Designing a minibinder against adenylosuccinate lyase

The surface our binder covers on adenylosuccinate lyase from Paracoccaceae is made of two helical stretches and the aspartate-rich loop between them. Hydrophobic side chains, charged groups and exposed backbone all lie within it.

Here is the target, which may be one domain of the enzyme: MGLFGKIDESAGLVHDMADRLDVDLTHLGGHSAEATALKYRQVVLSCTACRHHDACRHLLDASPRLDDAPDYCRNRDVMVRG

Here is the starting binder, with 77 residues and three helices: SERVERTAAEIIAEVYRRSSSPEFREIATHFIISAFELFVALGFSEDDLEEFARVIRRQVSLMLANHRRFEAKRAAQ

A model of the two together, with the target as the first chain:
Amino acid sequence: MGLFGKIDESAGLVHDMADRLDVDLTHLGGHSAEATALKYRQVVLSCTACRHHDACRHLLDASPRLDDAPDYCRNRDVMVRG
Amino acid sequence: SERVERTAAEIIAEVYRRSSSPEFREIATHFIISAFELFVALGFSEDDLEEFARVIRRQVSLMLANHRRFEAKRAAQ
């Protein structure tokens, strides 16, 4: 994996998860663009620290819609409750 | 790895606190240029920097796609 490859993979997983859960990533911080940008970066970095990328990729590829994030997702609170 | 993530988050938060001013675009531009200068100082190759640029462009494209989906959804309500 290239030098920035883990972060790139994480961004892809974050966006696919948001699509399956119907999450608006552009309003994670409400109406504050600054808060939204910070939360988005935190979400991608938290996903980069996740050890379950393969399981997450498999779930997302098999599921066109999801009602909840998987138990191992470090971003579950932001994605489901936000 | 978590120490690096924490340090990066602190730097980004400080930039955003300062960028609420009317000069936000200028400040953000200088921050981006400084990040590339730091990568060069750290010995990153041109190929590494091109990969970084591709990764950022992809993230921007993904974020724009997400934004347009919800923009269209709100307009349809």

Every structure here is computed, and every statement about binding is a prediction drawn from a modelled interface, with nothing measured. At the outset, the binder's third helix runs from target Phe4, past Asp8 and His15, to the loop carrying Asp22 and Asp24. Each variant is made from, and compared with, the best design so far, which we call the working design.

How does changing binder Arg6 to Lys and Leu62 to Arg affect affinity? It is predicted to raise it. Position 6, in the first helix, has no steady target contact either way. In the third helix, Leu62 rests against target His15 and hydrogen-bonds to it through the backbone. Arg62 lies along target Ala11, Gly12 and His15, forming a salt bridge with Asp8 and a hydrogen bond to its backbone. That long, positively tipped side chain plausibly explains the gain, though the mutations arrive together. Both enter the working design.

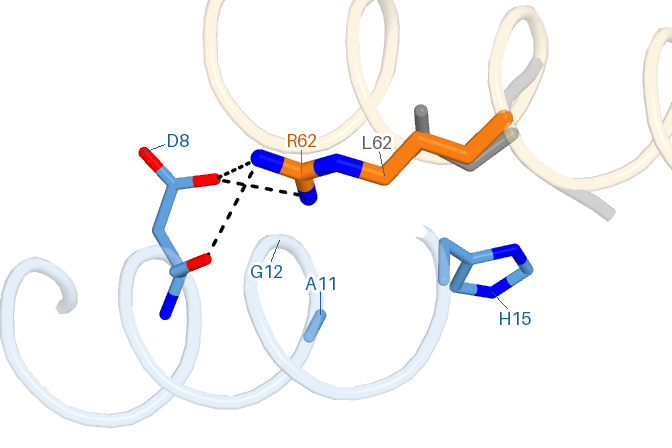
Leu62 to Arg, with the old side chain gray, the new one orange, and target Asp8, Ala11, Gly12 and His15 blue. Here and below, any dashes link polar atoms that lie close in one sampled model; a bond that most other predictions lack is treated as absent in the text.

Does returning Arg62 to Leu improve recognition of the target? No, predicted recognition worsens. Leucine still touches target Ala11 and His15 but cannot pair with Asp8. Since binder Lys6 stays in place, this variant isolates the value of the arginine, which we keep.

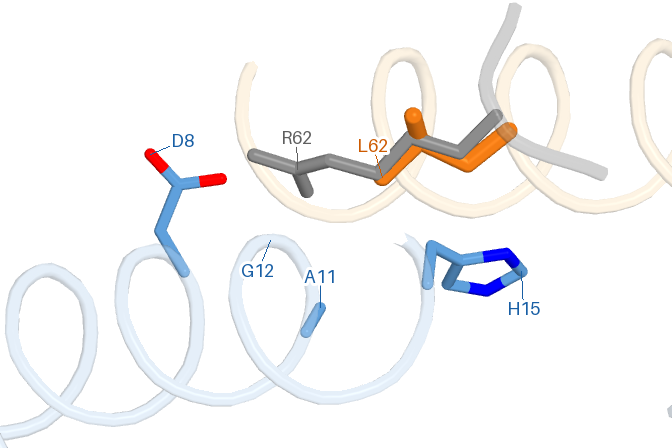
Arg62 to Leu, beside target Asp8, Ala11, Gly12 and His15.

Would the Asn66 to Asp variant bind more weakly than the working design, or more strongly? More weakly, we expect. Binder Asn66, in the third helix, hydrogen-bonds to the backbone of target Val23 and Leu25. Aspartate loses those bonds and puts a negative charge near target Asp24, so the loop seems to prefer a neutral amide that can both donate and accept.

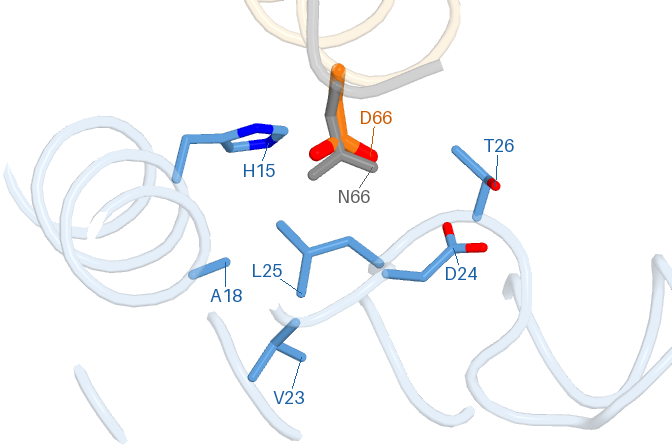
Asn66 to Asp, near target Val23, Asp24 and Leu25.

If we change Arg62 to Ile, does the binder hold on any differently? Yes, its predicted hold is far poorer. No reliable bound arrangement emerges, so there are no new contacts to read. Isoleucine cannot bridge to target Asp8, and its branch near the backbone may also fit badly.

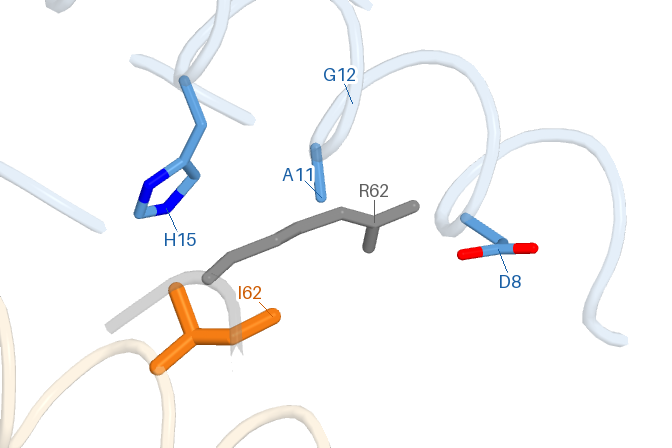
Arg62 to Ile, laid onto the earlier pose, with target Asp8, Ala11, Gly12 and His15.

How does pairing Val15 to Ala with Arg62 to Leu change affinity? It lowers it, by prediction. Neither residue at position 15, in the first helix, steadily touches the target, while Leu62 again gives up target Asp8. The leucine alone could account for the decline.

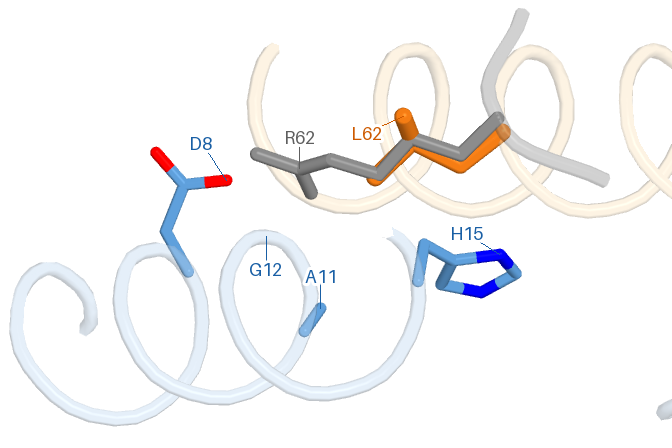
Arg62 to Leu in this pair, with target Asp8, Ala11, Gly12 and His15.

Do Arg62 to Leu and Phe70 to Met improve recognition? No, modelled recognition worsens. Binder Phe70, late in the third helix, covers target Asp22, Val23 and Asp24, whereas methionine misses Val23. Because the salt bridge from position 62 also goes, we cannot assign methionine a cost of its own.

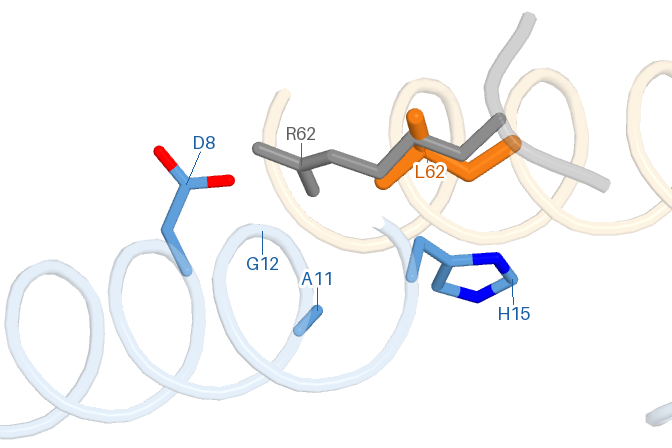
Arg62 to Leu, facing target Asp8, Ala11, Gly12 and His15.

Would Arg62 to Leu with Phe70 to Leu bind more weakly or more strongly? Far more weakly, the prediction says, and the binder cannot be placed with confidence. The drop exceeds that for Leu62 alone, suggesting that in this background leucine is a poor substitute for the flat ring lying on the target loop.

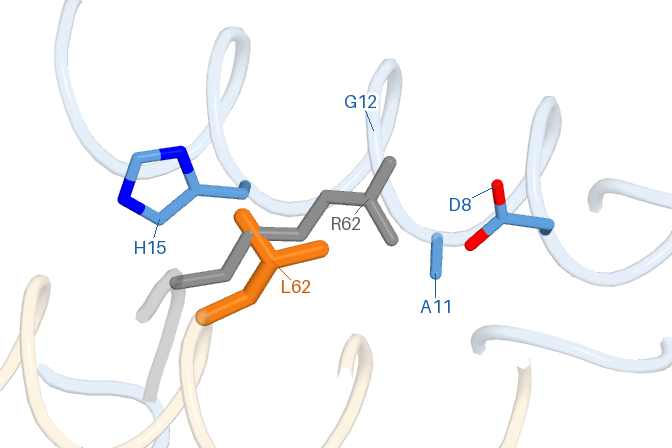
Arg62 to Leu, shown with target Asp8, Ala11, Gly12 and His15.

If we swap Ala9 to Gln, does the hold change? Not really, it is computed to be about the same. This first-helix alanine only grazes target Arg41, and glutamine merely brushes Leu38, Arg41 and Gln42. The extra length finds no firm partner, and Ala9 stays.

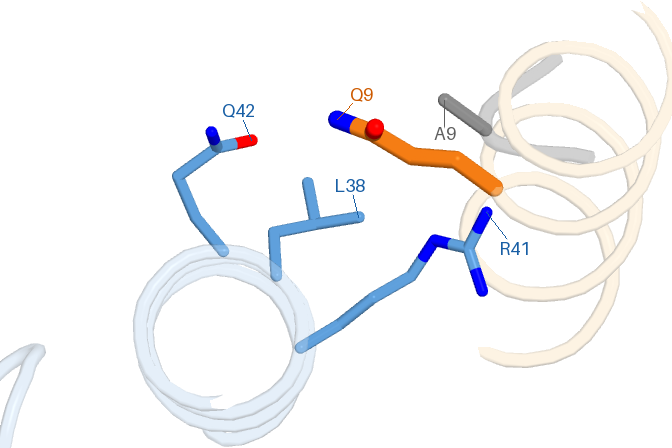
Ala9 to Gln, near target Leu38, Arg41 and Gln42.

What does Val55 to Lys do to affinity? It is predicted to lower it sharply. Binder Val55, in the third helix, sits against target Asp8, so a positive charge might look attractive, yet no dependable complex results. Perhaps this spot near target Phe4 needs a compact hydrophobic side chain.

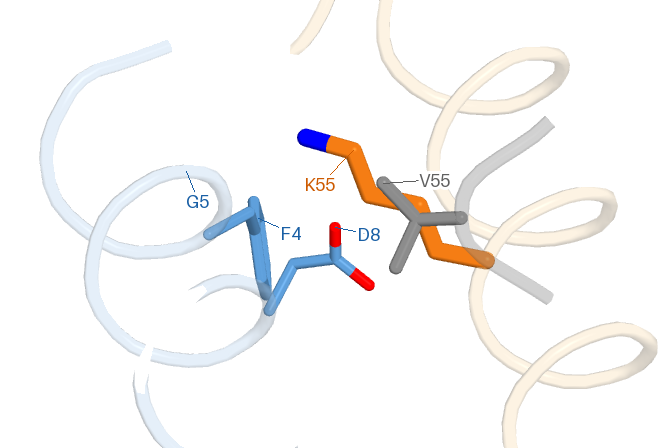
Val55 to Lys, beside target Phe4, Gly5 and Asp8.

Does Phe70 to Lys give better recognition? No, it is predicted to be far worse, with the binder's placement left uncertain. Although target Asp22 and Asp24 are acidic, a flexible positive chain apparently cannot replace the ring's broad contact with them.

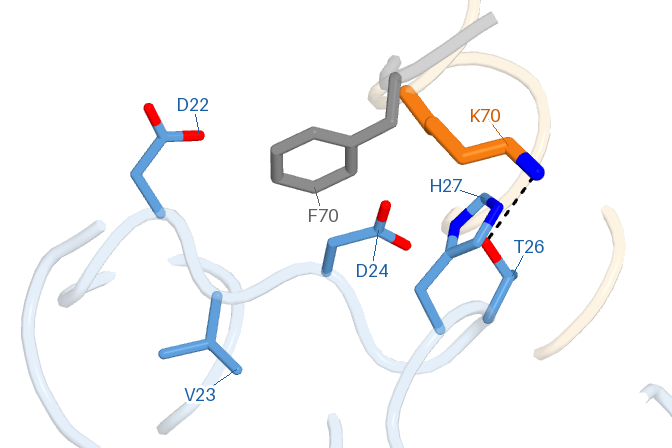
Phe70 to Lys, with target Asp22, Val23, Asp24, Thr26 and His27.

Would Arg62 to Phe together with Phe70 to Lys weaken binding or strengthen it? Weaken it greatly, we expect. No convincing pose remains to inspect. Lys70 does similar damage alone, so we learn little about phenylalanine at position 62.

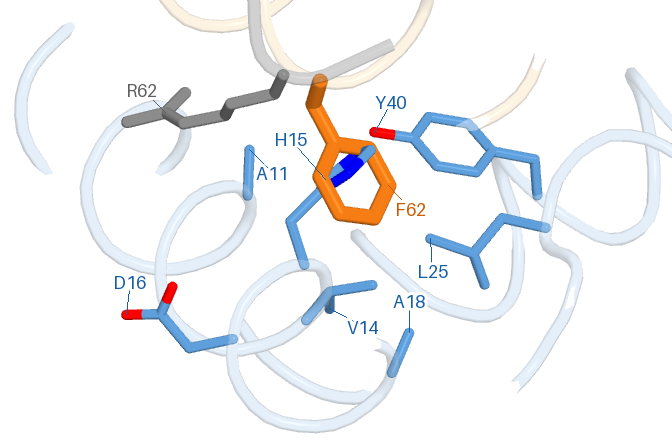
Arg62 to Phe, laid onto the earlier pose, near target Ala11, His15, Leu25 and Tyr40.

If we bring in Arg62 to Leu and Phe70 to His, does the binder hold differently? Yes, its modelled hold loosens. Histidine preserves the ring's contacts with the target loop and adds a hydrogen bond to the backbone of Val23, but Leu62 touches only target His15. Whatever histidine offers does not appear to make up for the missing arginine.

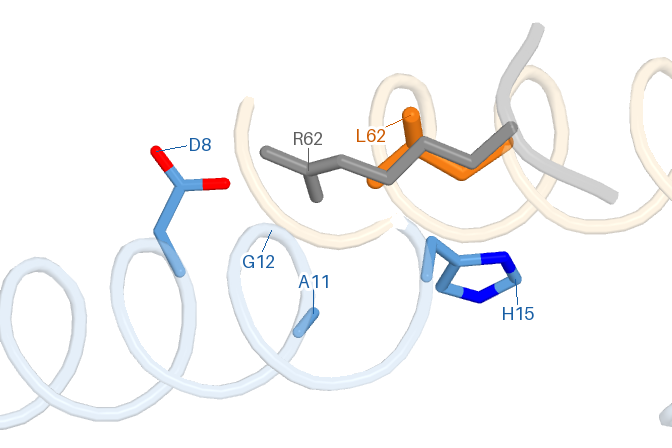
Arg62 to Leu, alongside target Asp8, Ala11, Gly12 and His15.

How does Arg62 to Tyr change affinity? Predicted affinity falls steeply, and no trustworthy pose is found. Tyrosine lacks the charge that pairs with target Asp8, and its rigid ring may be awkward where arginine stretches over Ala11 and Gly12.

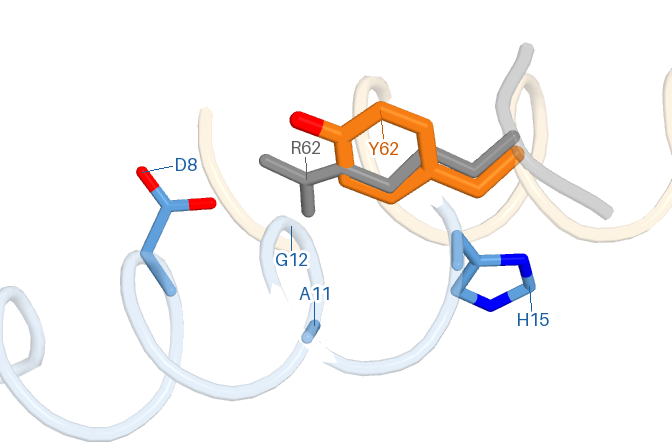
Arg62 to Tyr, beside target Asp8, Ala11, Gly12 and His15.

Do Ile12 to Thr and Tyr16 to Phe, both in the first helix, improve recognition? No, computed recognition is essentially unaffected. Threonine settles against target Leu38 and Arg41, which isoleucine only skims. Phenylalanine meets target Ala33, Glu34 and Ala37 just as tyrosine does, suggesting that the hydroxyl is dispensable. Neither mutation is kept.

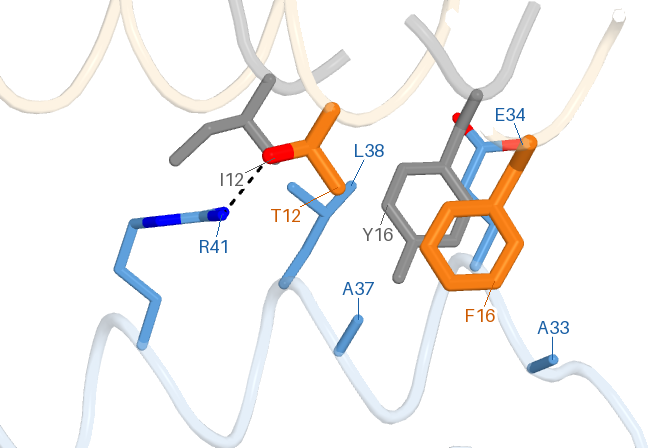
Ile12 to Thr and Tyr16 to Phe, with target Ala33, Glu34, Ala37, Leu38 and Arg41.

Would the Arg62 to Gly variant be a weaker or a stronger binder? Weaker, by prediction. Glycine loses the salt bridge to target Asp8 and scarcely reaches His15. It still fares better than isoleucine or tyrosine, which suggests that an ill-fitting side chain here costs more than an absent one.

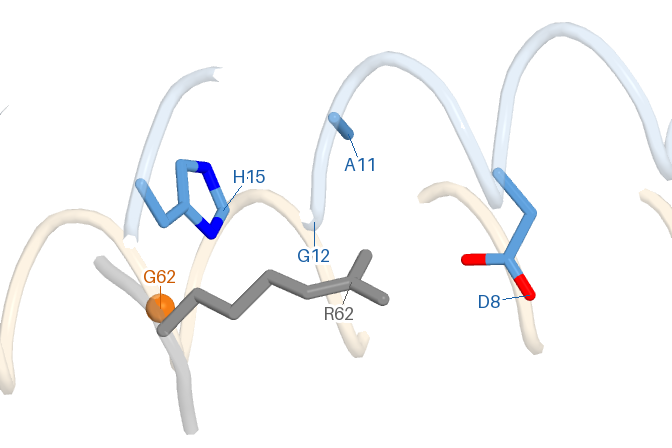
Arg62 to Gly, near target Asp8, Ala11, Gly12 and His15.

If we combine Arg62 to Tyr with Phe70 to Ile, is the hold any different? Yes, it is expected to be much weaker, with no clear bound position. Both the partner for target Asp8 and the ring on the loop are replaced, but Tyr62 alone already causes a large drop, leaving isoleucine's share unknown.

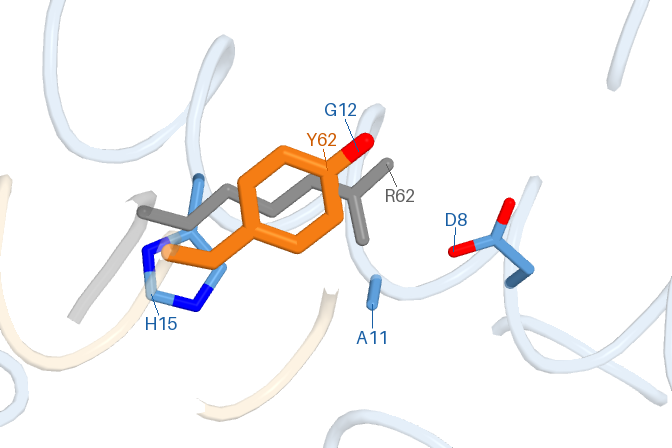
Arg62 to Tyr in this pair, with target Asp8, Ala11, Gly12 and His15.

How do Ala9 to Tyr and Arg58 to Gly change affinity? They are predicted to lower it. Tyrosine gains contact with target Ala37, Leu38 and Arg41. In the third helix, however, Gly58 gives up a salt bridge to target Asp8, and binder Arg62 loses its hydrogen bond to that residue's backbone. These losses, or glycine's tendency to loosen helices, may outweigh the added contact, though neither mutation is tested alone.

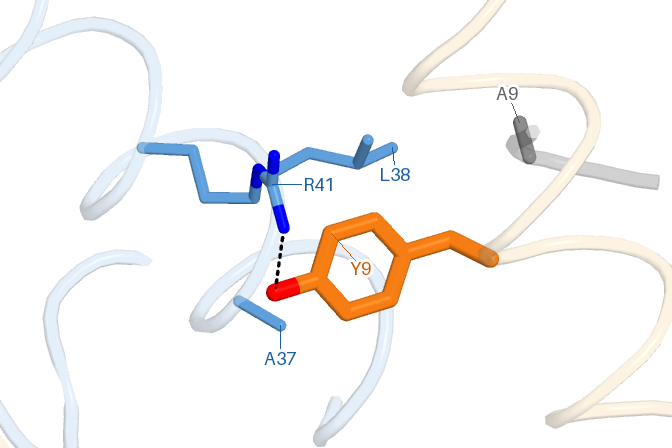
Ala9 to Tyr, with the old binder laid onto the new pose, near target Ala37, Leu38 and Arg41.

Does Glu5 to Arg confer improved recognition? Yes, predicted recognition improves greatly. The local contacts do not explain it: Glu5, in the first helix, hydrogen-bonds through its backbone to target Arg41, while Arg5 has no steady partner. Elsewhere the binder's second helix engages, with Glu23 hydrogen-bonding to target His27, Glu26 meeting Ala33 and Ile27 meeting Thr26. Some contacts go, including that of binder Tyr16 with target Ala37. The charge reversal may favor a different seating of the binder, and Arg5 joins the working design.

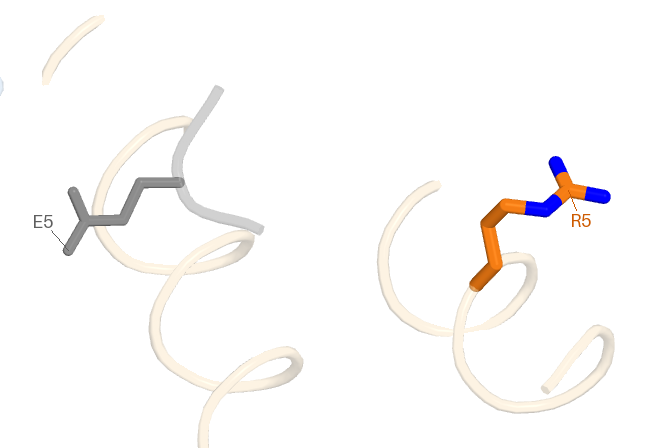
Glu5 to Arg, with the old binder laid onto the new pose and no target residue close enough to draw.

Would Glu26 to Asp with Ser34 to Asp bind more weakly or more strongly? Neither, as the predictions are roughly equal. Both positions lie in the second helix. Asp26 keeps the contact with target Ala33, and Asp34 turns serine's hydrogen bond with target Arg41 into a salt bridge, while binder His67 loses its hydrogen bond to target Thr26. The changes may offset one another, and we keep neither mutation.

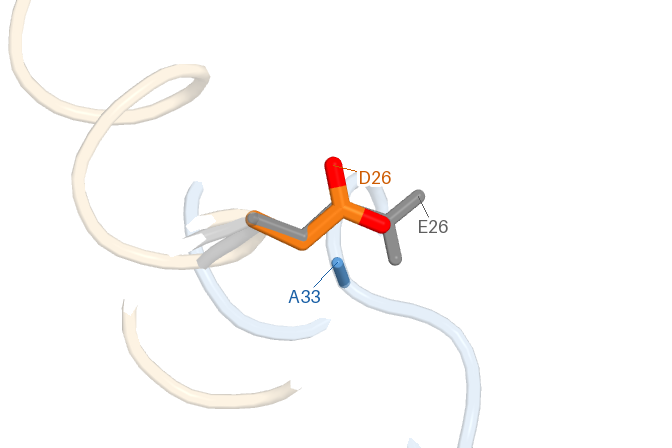
Glu26 to Asp, beside target Ala33.

The best design overall carries Glu5 to Arg, Arg6 to Lys and Leu62 to Arg, and is predicted to bind far better than the start, with a confidently modelled interface.

Here is its sequence: SERVRKTAAEIIAEVYRRSSSPEFREIATHFIISAFELFVALGFSEDDLEEFARVIRRQVSRMLANHRRFEAKRAAQ

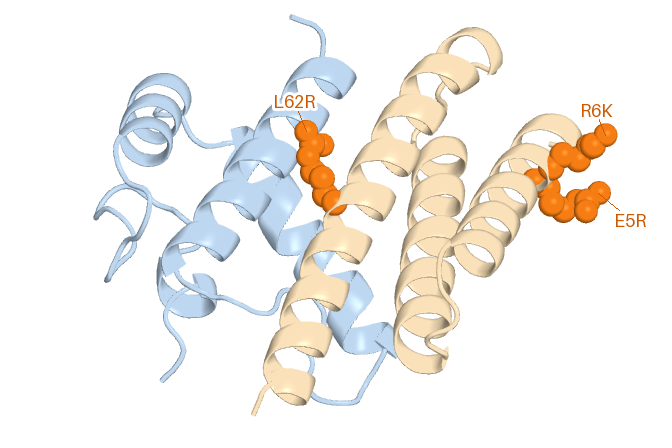
The whole final complex, with the target pale blue, the binder pale orange and side chains that differ from the start as orange spheres.

So what does this target want from a binder? Around target Phe4, the predictions favor a hydrophobic patch, supplied by binder Phe39, Phe44, Phe52 and a compact Val55. At target Asp8 they favor long positive side chains, Arg62 most clearly and probably Arg58 too. Along the target's acidic loop, they favor a neutral amide at binder position 66 and a flat ring at 70, with binder Arg69, Lys73 and Arg74 forming salt bridges nearby. They also favor arginine at position 5, apparently indirectly, in a pose where the binder's second helix meets target His27, Ala33, Tyr40 and Arg41.

The predictions argue against replacing binder Arg62, especially with isoleucine or tyrosine, against aspartate at 66, and against lysine at 55 or 70. Even beside the target's acidic residues, they favor a positive charge only where its side chain seems able to preserve the packing.